Mutating a minibinder against ribosomal protein bS6

The target was small ribosomal subunit protein bS6 from Candidatus Caldatribacterium, possibly one domain of it: MQEYELGVVIRPTLTEDGVQSVVEKLKNTIVDQGGVVNAVDFWGKRRLAYPIEKQREGYYVFLRFAISPRNVAEVSRVVRYTEDILRHILVKEEKARSKEKPQAPEEAEVQALTGERETDVPTQSE

The starting design was an 87-residue minibinder: GPPPEIESVEVTLDGPNARAVLELNGRKIHIKAKPKATVKAAVNPDGDIDVLVRWKDPDNNEEDPELFDASEAKEPKLPGDVTLRVQ

In silico complex, binder last:
Amino acid sequence: MQEYELGVVIRPTLTEDGVQSVVEKLKNTIVDQGGVVNAVDFWGKRRLAYPIEKQREGYYVFLRFAISPRNVAEVSRVVRYTEDILRHILVKEEKARSKEKPQAPEEAEVQALTGERETDVPTQSE
Amino acid sequence: GPPPEIESVEVTLDGPNARAVLELNGRKIHIKAKPKATVKAAVNPDGDIDVLVRWKDPDNNEEDPELFDASEAKEPKLPGDVTLRVQ
């Protein structure tokens, strides 16, 4: 299985329950595709540097998960069809390590070191 | 054949006026950042490039993310002293 990070910007007009419902849909999609959700990090509502669909704010949520690379495209497709998601990014993680944690107000749910710490391997594009 | 793989790159700029050039899917992402910044980029299934920038806002001491699609913004106006251009 390969590790990924999915970042999403969710419509600011949703309630917190609505945001949670979107996130649960994404988690369910990952699990239905044989993946495992390792962390969900809520950043709350943030200003956008420029409007997206006339929205000047959005909820940022980051999900870290492991899934077979052959199944990750379905996760991306579900995100694209989810109207309440304004933007997303899906990043392949080259090494399972705890990077500098997001400084979100939540506890550092991603503070868990991956099962291995990053040794001195440089993380660079190849 | 195997299904398409998600291609992505990441860099952390951790010095005054740190610079990087990322290459992804035949495109170049030029980054200059005065503060600490993390830049992640990924090819999406449509062949576009999504970019996530995170930097520390000196005014409120919180990290701010910015997520954009390079097909919509090749030179996004980012707050702080982070400059990014996608070619």

The binder lay across the target's β-sheet. Its Ala42, Leu52 and Leu67 gathered around the target's Ile89, while its sixth strand ran past the target's Trp43, Tyr60 and Tyr50. Near the binder's N-terminus, Ile6 and Ser8 met the target's Leu90 to Lys92, and several salt bridges bordered the site. All structures and binding effects described here were computed, not observed. Each round mutated the working design, the best binder so far, and was compared with it.

Round 1 changed proline 3 to tyrosine and leucine 52 to isoleucine. Pro3 had no stable target contact, and Leu52 rested against the target's Phe62 and Ile89. Predicted binding was reduced. The pose shifted, but Ile52 kept the same partners and Tyr3 found none, so the contacts did not explain the loss.

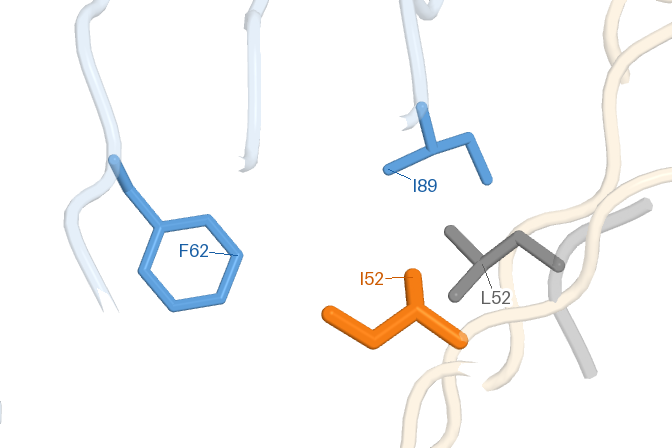
Leucine 52 to isoleucine beside the target's Phe62 and Ile89, with the old side chain gray, the new one orange and target residues blue. These views use one predicted model apiece and draw its polar contacts as dashes; some don't hold up in repeat predictions, and the text doesn't count them.

Round 2 mutated proline 65 to alanine in the sixth strand, where the proline lay against the target's Tyr60. The variant ranked higher and became the working design. Ala65 sat against the target's Trp43 in a shifted pose. Removing the proline ring frees a backbone NH and relaxes the chain, which may have helped the strand settle.

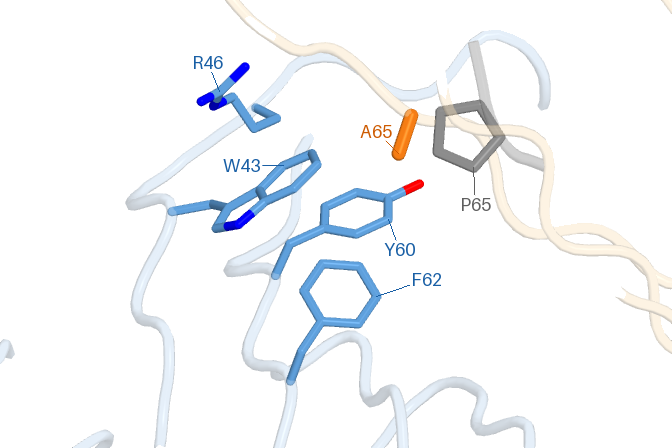
Proline 65 to alanine, with the target's Trp43, Arg46, Tyr60 and Phe62.

Round 3 combined valine 21 to alanine with alanine 42 to leucine. Val21 grazed the target's Glu109 and Val110, and Ala42 touched its Ile89. By the model, this variant was much less likely to bind, and no reliable pose emerged. Leucine may have been too bulky against the sheet, though trimming Val21 could also have unsettled the binder.

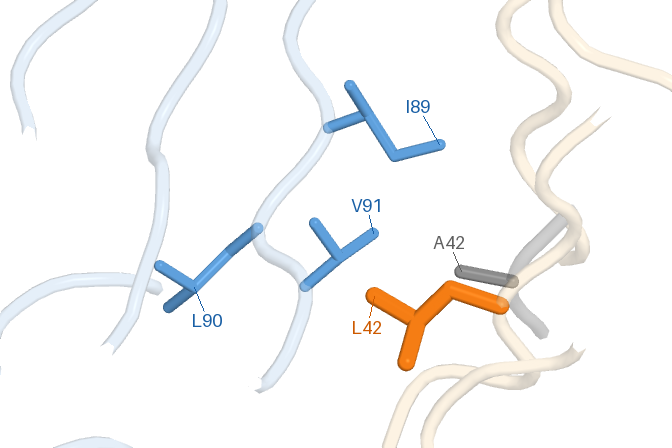
Alanine 42 to leucine, with the target's Ile89, Leu90 and Val91.

In round 4, the mutation was aspartate 69 to asparagine, at a residue that only brushed the target's Arg87. It was predicted to be neutral and was not kept. Asn69 made the same faint contact, suggesting that the charge here contributed little.

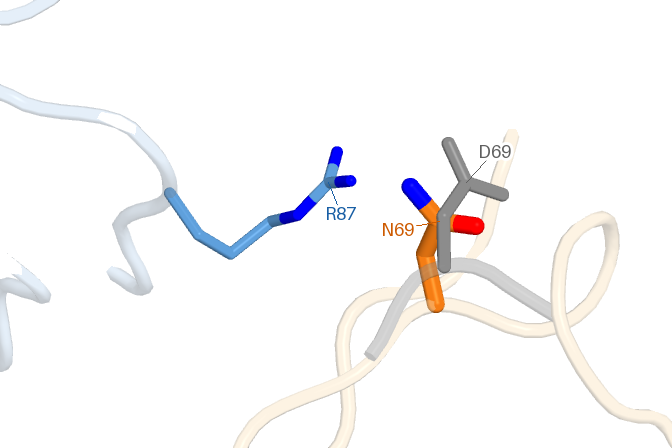
Aspartate 69 to asparagine near the target's Arg87.

Round 5 changed proline 4 to aspartate and glutamate 63 to proline. Pro4 had no lasting contact, while Glu63 leaned on the target's Trp43 and made a backbone hydrogen bond to its Arg46. Predicted binding was improved, and both mutations were carried forward. Asp4 formed a salt bridge with the target's Lys92, and Pro63 preserved the glutamate's contacts. Either the new charge pair or a stiffer backbone could have helped.

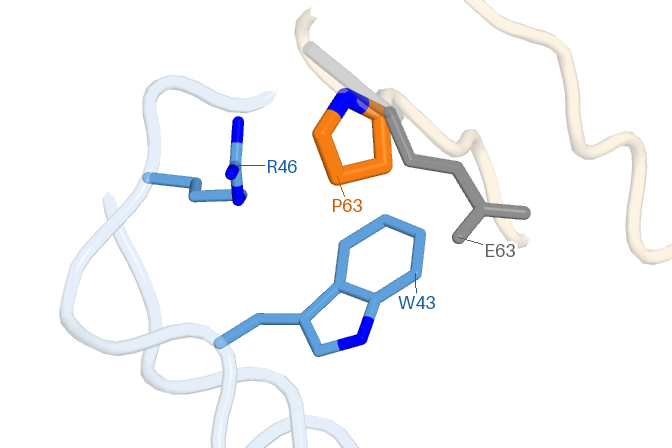
Glutamate 63 to proline, with the target's Trp43 and Arg46.

Round 6 introduced isoleucine 6 to leucine, leucine 52 to phenylalanine and glutamate 75 to phenylalanine. Ile6 lay against the target's Leu90 and Lys92, with a backbone hydrogen bond to the latter. Leu52 contacted the target's Phe62 and Ile89, and Glu75 skimmed its Tyr50. The combination was computed to be strongly unfavorable, and the model could not place the binder with confidence. Crowding by Phe52 was one possible cause, but no mutation was isolated.

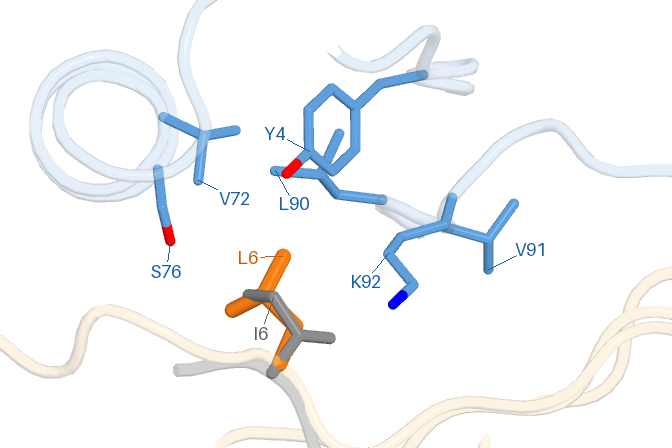
Isoleucine 6 to leucine, with the target's Tyr4, Val72, Ser76 and Leu90 to Lys92.

Round 7 paired isoleucine 6 to arginine with alanine 73 to arginine. Ile6 still held the target's Leu90 and Lys92, and Ala73 touched its Tyr50. The variant ranked lower. Arg73 stayed on Tyr50, but Arg6 retained only Leu90, losing the hydrogen bond to Lys92. Elsewhere, the binder's Asp46 gained a salt bridge to the target's Arg80, while its Asp64 lost one to Arg46. A long, positive side chain probably suited the partly nonpolar patch beside Lys92 poorly.

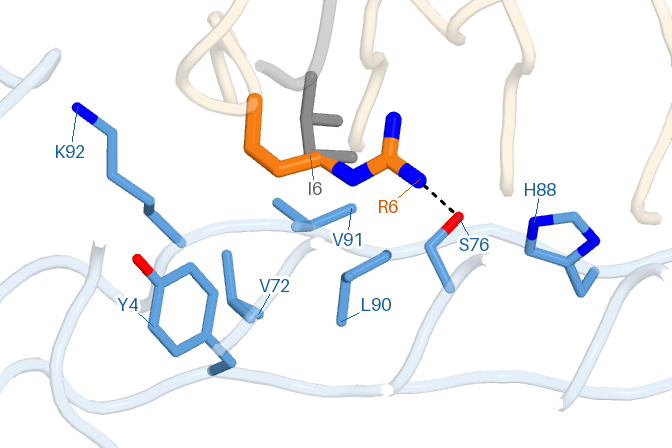
Isoleucine 6 to arginine, with target residues including Tyr4, Leu90 and Lys92.

Round 8 mutated aspartate 50 to glutamate, at a position touching the target's Ile89. The change was predicted to be deleterious. Glu50 kept that contact and even reached the target's Arg87 for a salt bridge. The pose moved as well, so the longer side chain may have cost more in overall fit than the charge pair returned.

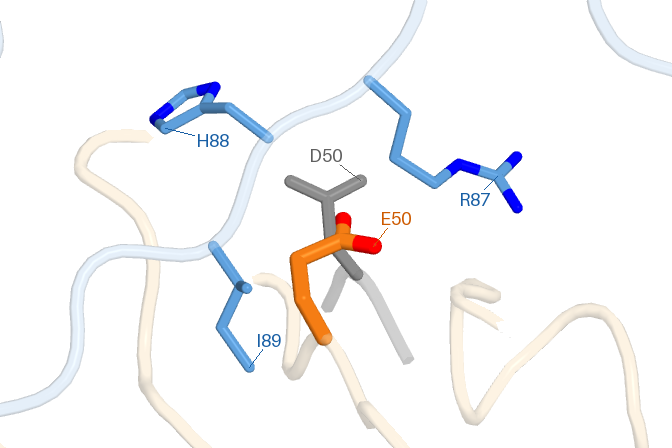
Aspartate 50 to glutamate, with the target's Arg87, His88 and Ile89.

Round 9 tested proline 3 to aspartate, where the proline had no regular partner. By the model, the variant was less likely to bind. Asp3 only grazed the target's Pro69 and Arg70, and the binder's Ile6 lost its packing against the target's Lys92. That slippage may have outweighed the faint new contact.

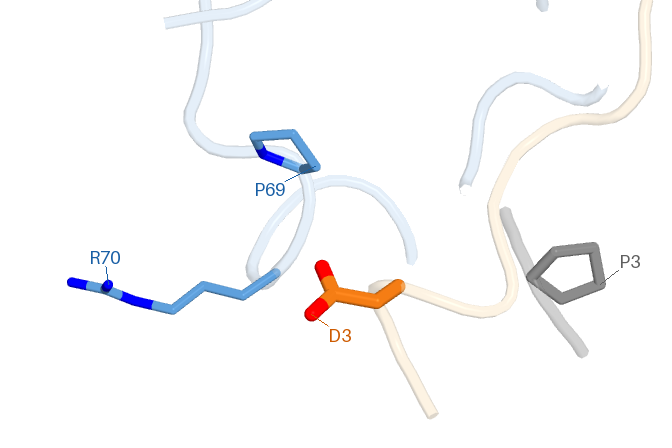
Proline 3 to aspartate near the target's Pro69 and Arg70, with the old binder overlaid on the new pose.

Round 10 brought together isoleucine 6 to valine, threonine 38 to glutamate and alanine 73 to arginine. Ile6 contacted the target's Leu90 and Lys92, Thr38 had no steady partner, and Ala73 met the target's Tyr50. The set was computed to be favorable and became the working design. Val6 nestled against the target's Tyr4, Leu90, Val91 and Lys92, keeping the backbone hydrogen bond. The binder's Asp4 now leaned on Tyr4, and its Ala65 made a backbone hydrogen bond to the target's Tyr60, though the salt bridge from Asp64 was lost. Glu38 found no partner and Arg73 stayed on Tyr50. Since Arg73 also appeared in round 7, a closer fit by the smaller valine was a plausible explanation, although Glu38 could not be excluded.

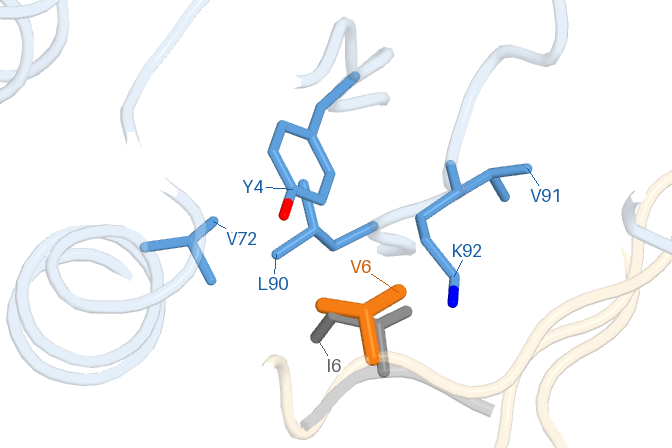
Isoleucine 6 to valine, with the target's Tyr4, Val72, Leu90, Val91 and Lys92.

Round 11 changed serine 8 to valine, alanine 65 to lysine and leucine 67 to histidine. Ser8 touched the target's Val91 and hydrogen bonded to its Lys92 backbone. Ala65 lay on the target's Trp43 and Tyr60, and Leu67 on its Val9, Arg87, His88 and Ile89. Predicted binding was greatly reduced, with no dependable pose. Losing the serine hydroxyl, crowding position 65 or making position 67 polar could each have contributed.

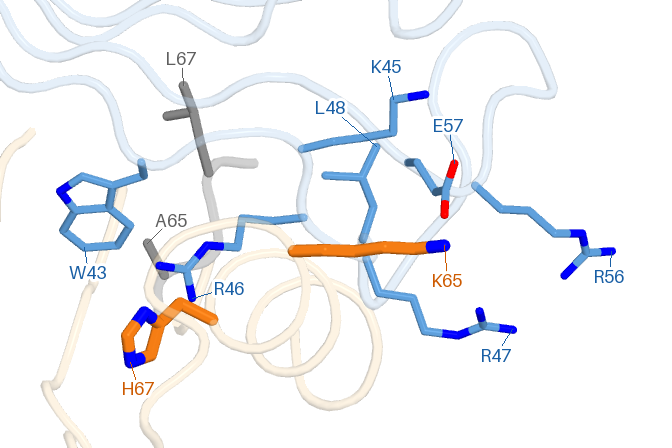
Leucine 67 to histidine and alanine 65 to lysine, overlaid on the earlier pose, with target residues including Trp43, Arg46 and Leu48.

In round 12, the mutations were serine 8 to tryptophan and glutamate 10 to serine. Ser8 bonded to the target's Lys92 backbone, while Glu10 sat near the like-charged target residue Glu93. The variant ranked far lower. Ser10 removed that repulsion, but Trp8 lay against the target's Lys92 and Glu94 without the hydrogen bond, and the binder's Asp4 and Val6 came off the target's Tyr4. The large ring may have pried this segment away.

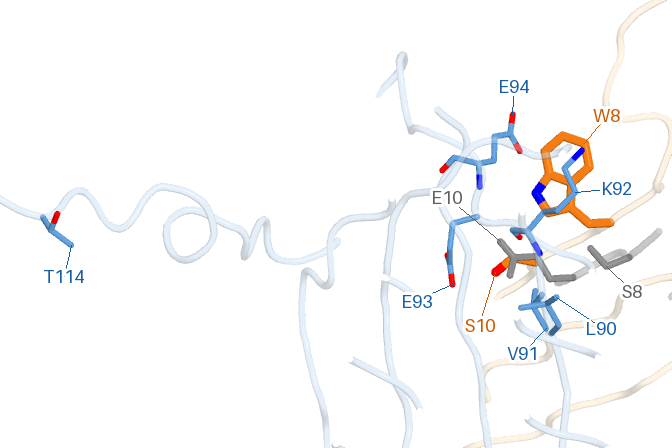
Serine 8 to tryptophan and glutamate 10 to serine, with target residues including Val91 to Glu94.

Round 13 combined arginine 54 to glutamine with aspartate 64 to glutamate. Arg54 formed a salt bridge with the target's Glu5 and lay across its Trp43 and Phe62, whereas Asp64 just brushed Trp43. The pair was computed to be unfavorable. Glu64 gained a salt bridge to the target's Arg46, but Gln54 lost Glu5 and scarcely reached the rings. The binder's Lys40 also lost its bridge to the target's Glu93. Arginine's combination of reach and charge was probably hard to replace.

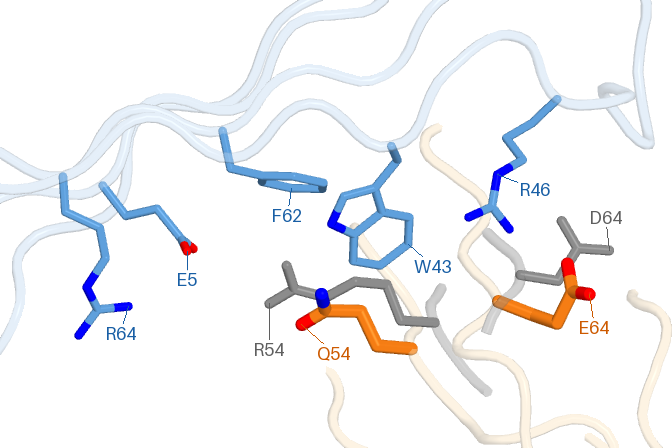
Arginine 54 to glutamine and aspartate 64 to glutamate, with the target's Glu5, Trp43, Arg46, Phe62 and Arg64.

Round 14 retried proline 3 to aspartate in the newer working design, where Pro3 still lacked a partner. Predicted binding was essentially unchanged, and the proline stayed. Asp3 again grazed the target's Pro69 and Arg70, while the binder's Asp4 stopped packing against the target's Tyr4. In both backgrounds, a marginal contact seemed to come at a neighbor's expense.

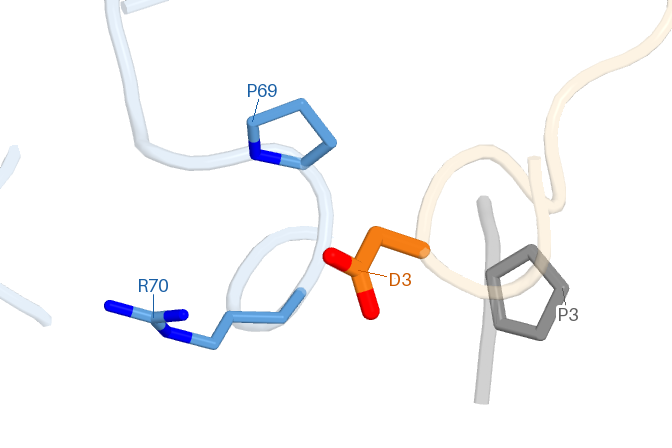
Proline 3 to aspartate, with the target's Pro69 and Arg70.

Round 15 introduced alanine 65 to leucine, leucine 67 to glutamine and lysine 77 to leucine. Ala65 sat on the target's Trp43 and Tyr60, Leu67 occupied the patch around its Val9 and Ile89, and Lys77 made a backbone hydrogen bond to its Tyr50. The set was predicted to be severely deleterious and gave no trustworthy pose. As in round 11, position 65 grew while position 67 became more polar, suggesting that at least one of those changes was poorly tolerated.

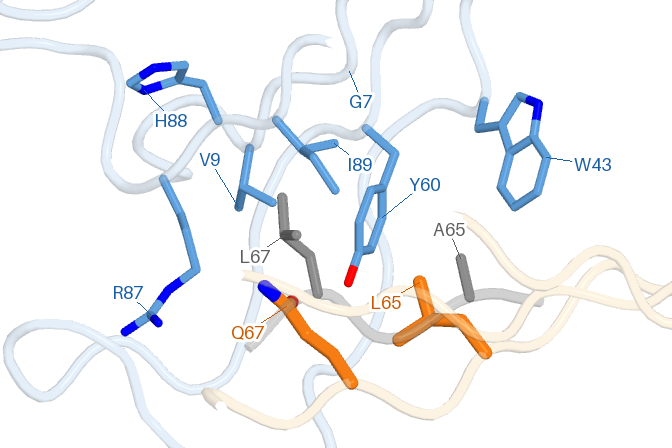
Leucine 67 to glutamine and alanine 65 to leucine, overlaid on the earlier pose, with target residues including Val9, Trp43, Tyr60 and Ile89.

Round 16 changed alanine 20 to glutamate, valine 21 to lysine and glutamate 66 to isoleucine. Ala20 and Val21 had no stable target contacts, while Glu66 touched the target's Ala49 and hydrogen bonded to its backbone. The variant ranked lower. Glu20 and Lys21 found no partners, and Ile66 kept the packing but lost the bond. The binder gained contacts with the target's Tyr50, but its Asp4 left the target's Tyr4. Lost hydrogen bonds or a disturbed second strand might have been responsible.

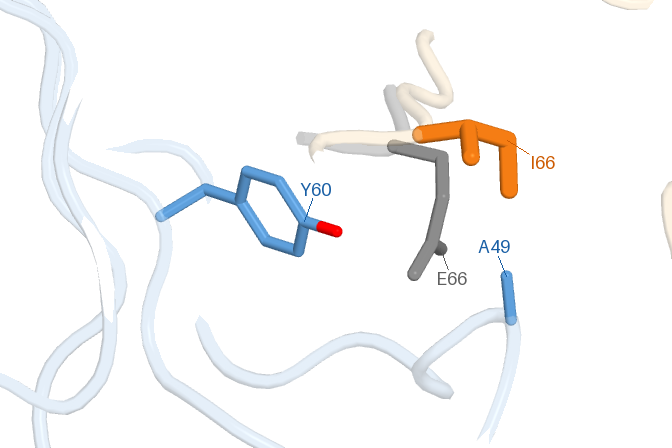
Glutamate 66 to isoleucine near the target's Ala49 and Tyr60, with the old binder overlaid on the new pose.

Round 17 paired leucine 22 to glutamine with aspartate 69 to glutamate. Leu22 had no steady target contact, and Asp69 brushed the target's Arg87. By the model, the variant was far less likely to bind. The pose shifted, yet both positions' contacts were unchanged and offered no explanation. Polar Gln22 may have weakened the binder's own fold.

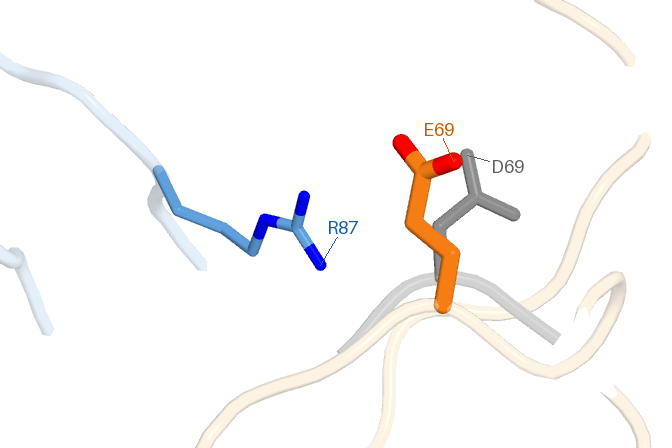
Aspartate 69 to glutamate near the target's Arg87, with the old binder overlaid on the new pose.

The best design was the one from round 10: GPPDEVESVEVTLDGPNARAVLELNGRKIHIKAKPKAEVKAAVNPDGDIDVLVRWKDPDNNEPDAELFDASERKEPKLPGDVTLRVQ

It carried Asp4, Val6, Glu38, Pro63, Ala65 and Arg73, ranked far higher than the starting design, and had a confidently predicted interface.

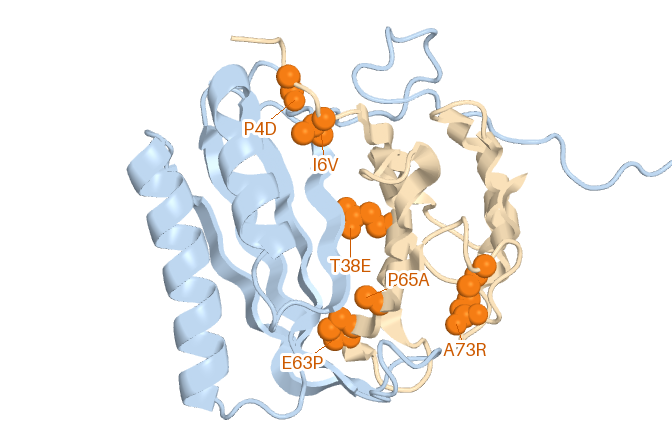
The final complex, with the target pale blue, the binder pale orange and side chains that differ from the start as orange spheres.

The predictions favored close, modestly sized nonpolar side chains over the target's Val9, Phe62 and Ile89, supplied by the binder's Ala42, Leu52 and Leu67. Along the target's Tyr4 and Leu90 to Lys92, they favored an acidic residue at binder position 4, a compact valine at 6 and a small hydrogen-bonding serine at 8. Beside the target's Trp43 and Tyr60, they favored alanine over proline at 65, with Pro63 nearby. The binder's Arg54 supplied length and positive charge toward the target's Glu5, and its Glu66 supplied a hydrogen bond to the Ala49 backbone.

The model disfavored variants with added bulk at binder positions 8, 42, 52 or 65, arginine at 6, or polar replacements at 22 or 67, although all these came with other mutations. New salt bridges from Glu50 and Glu64 were not enough to improve predicted binding. Overall, the predictions favored preserving the snug fit and hydrogen bonds along the target's sheet over reaching for extra charge pairs.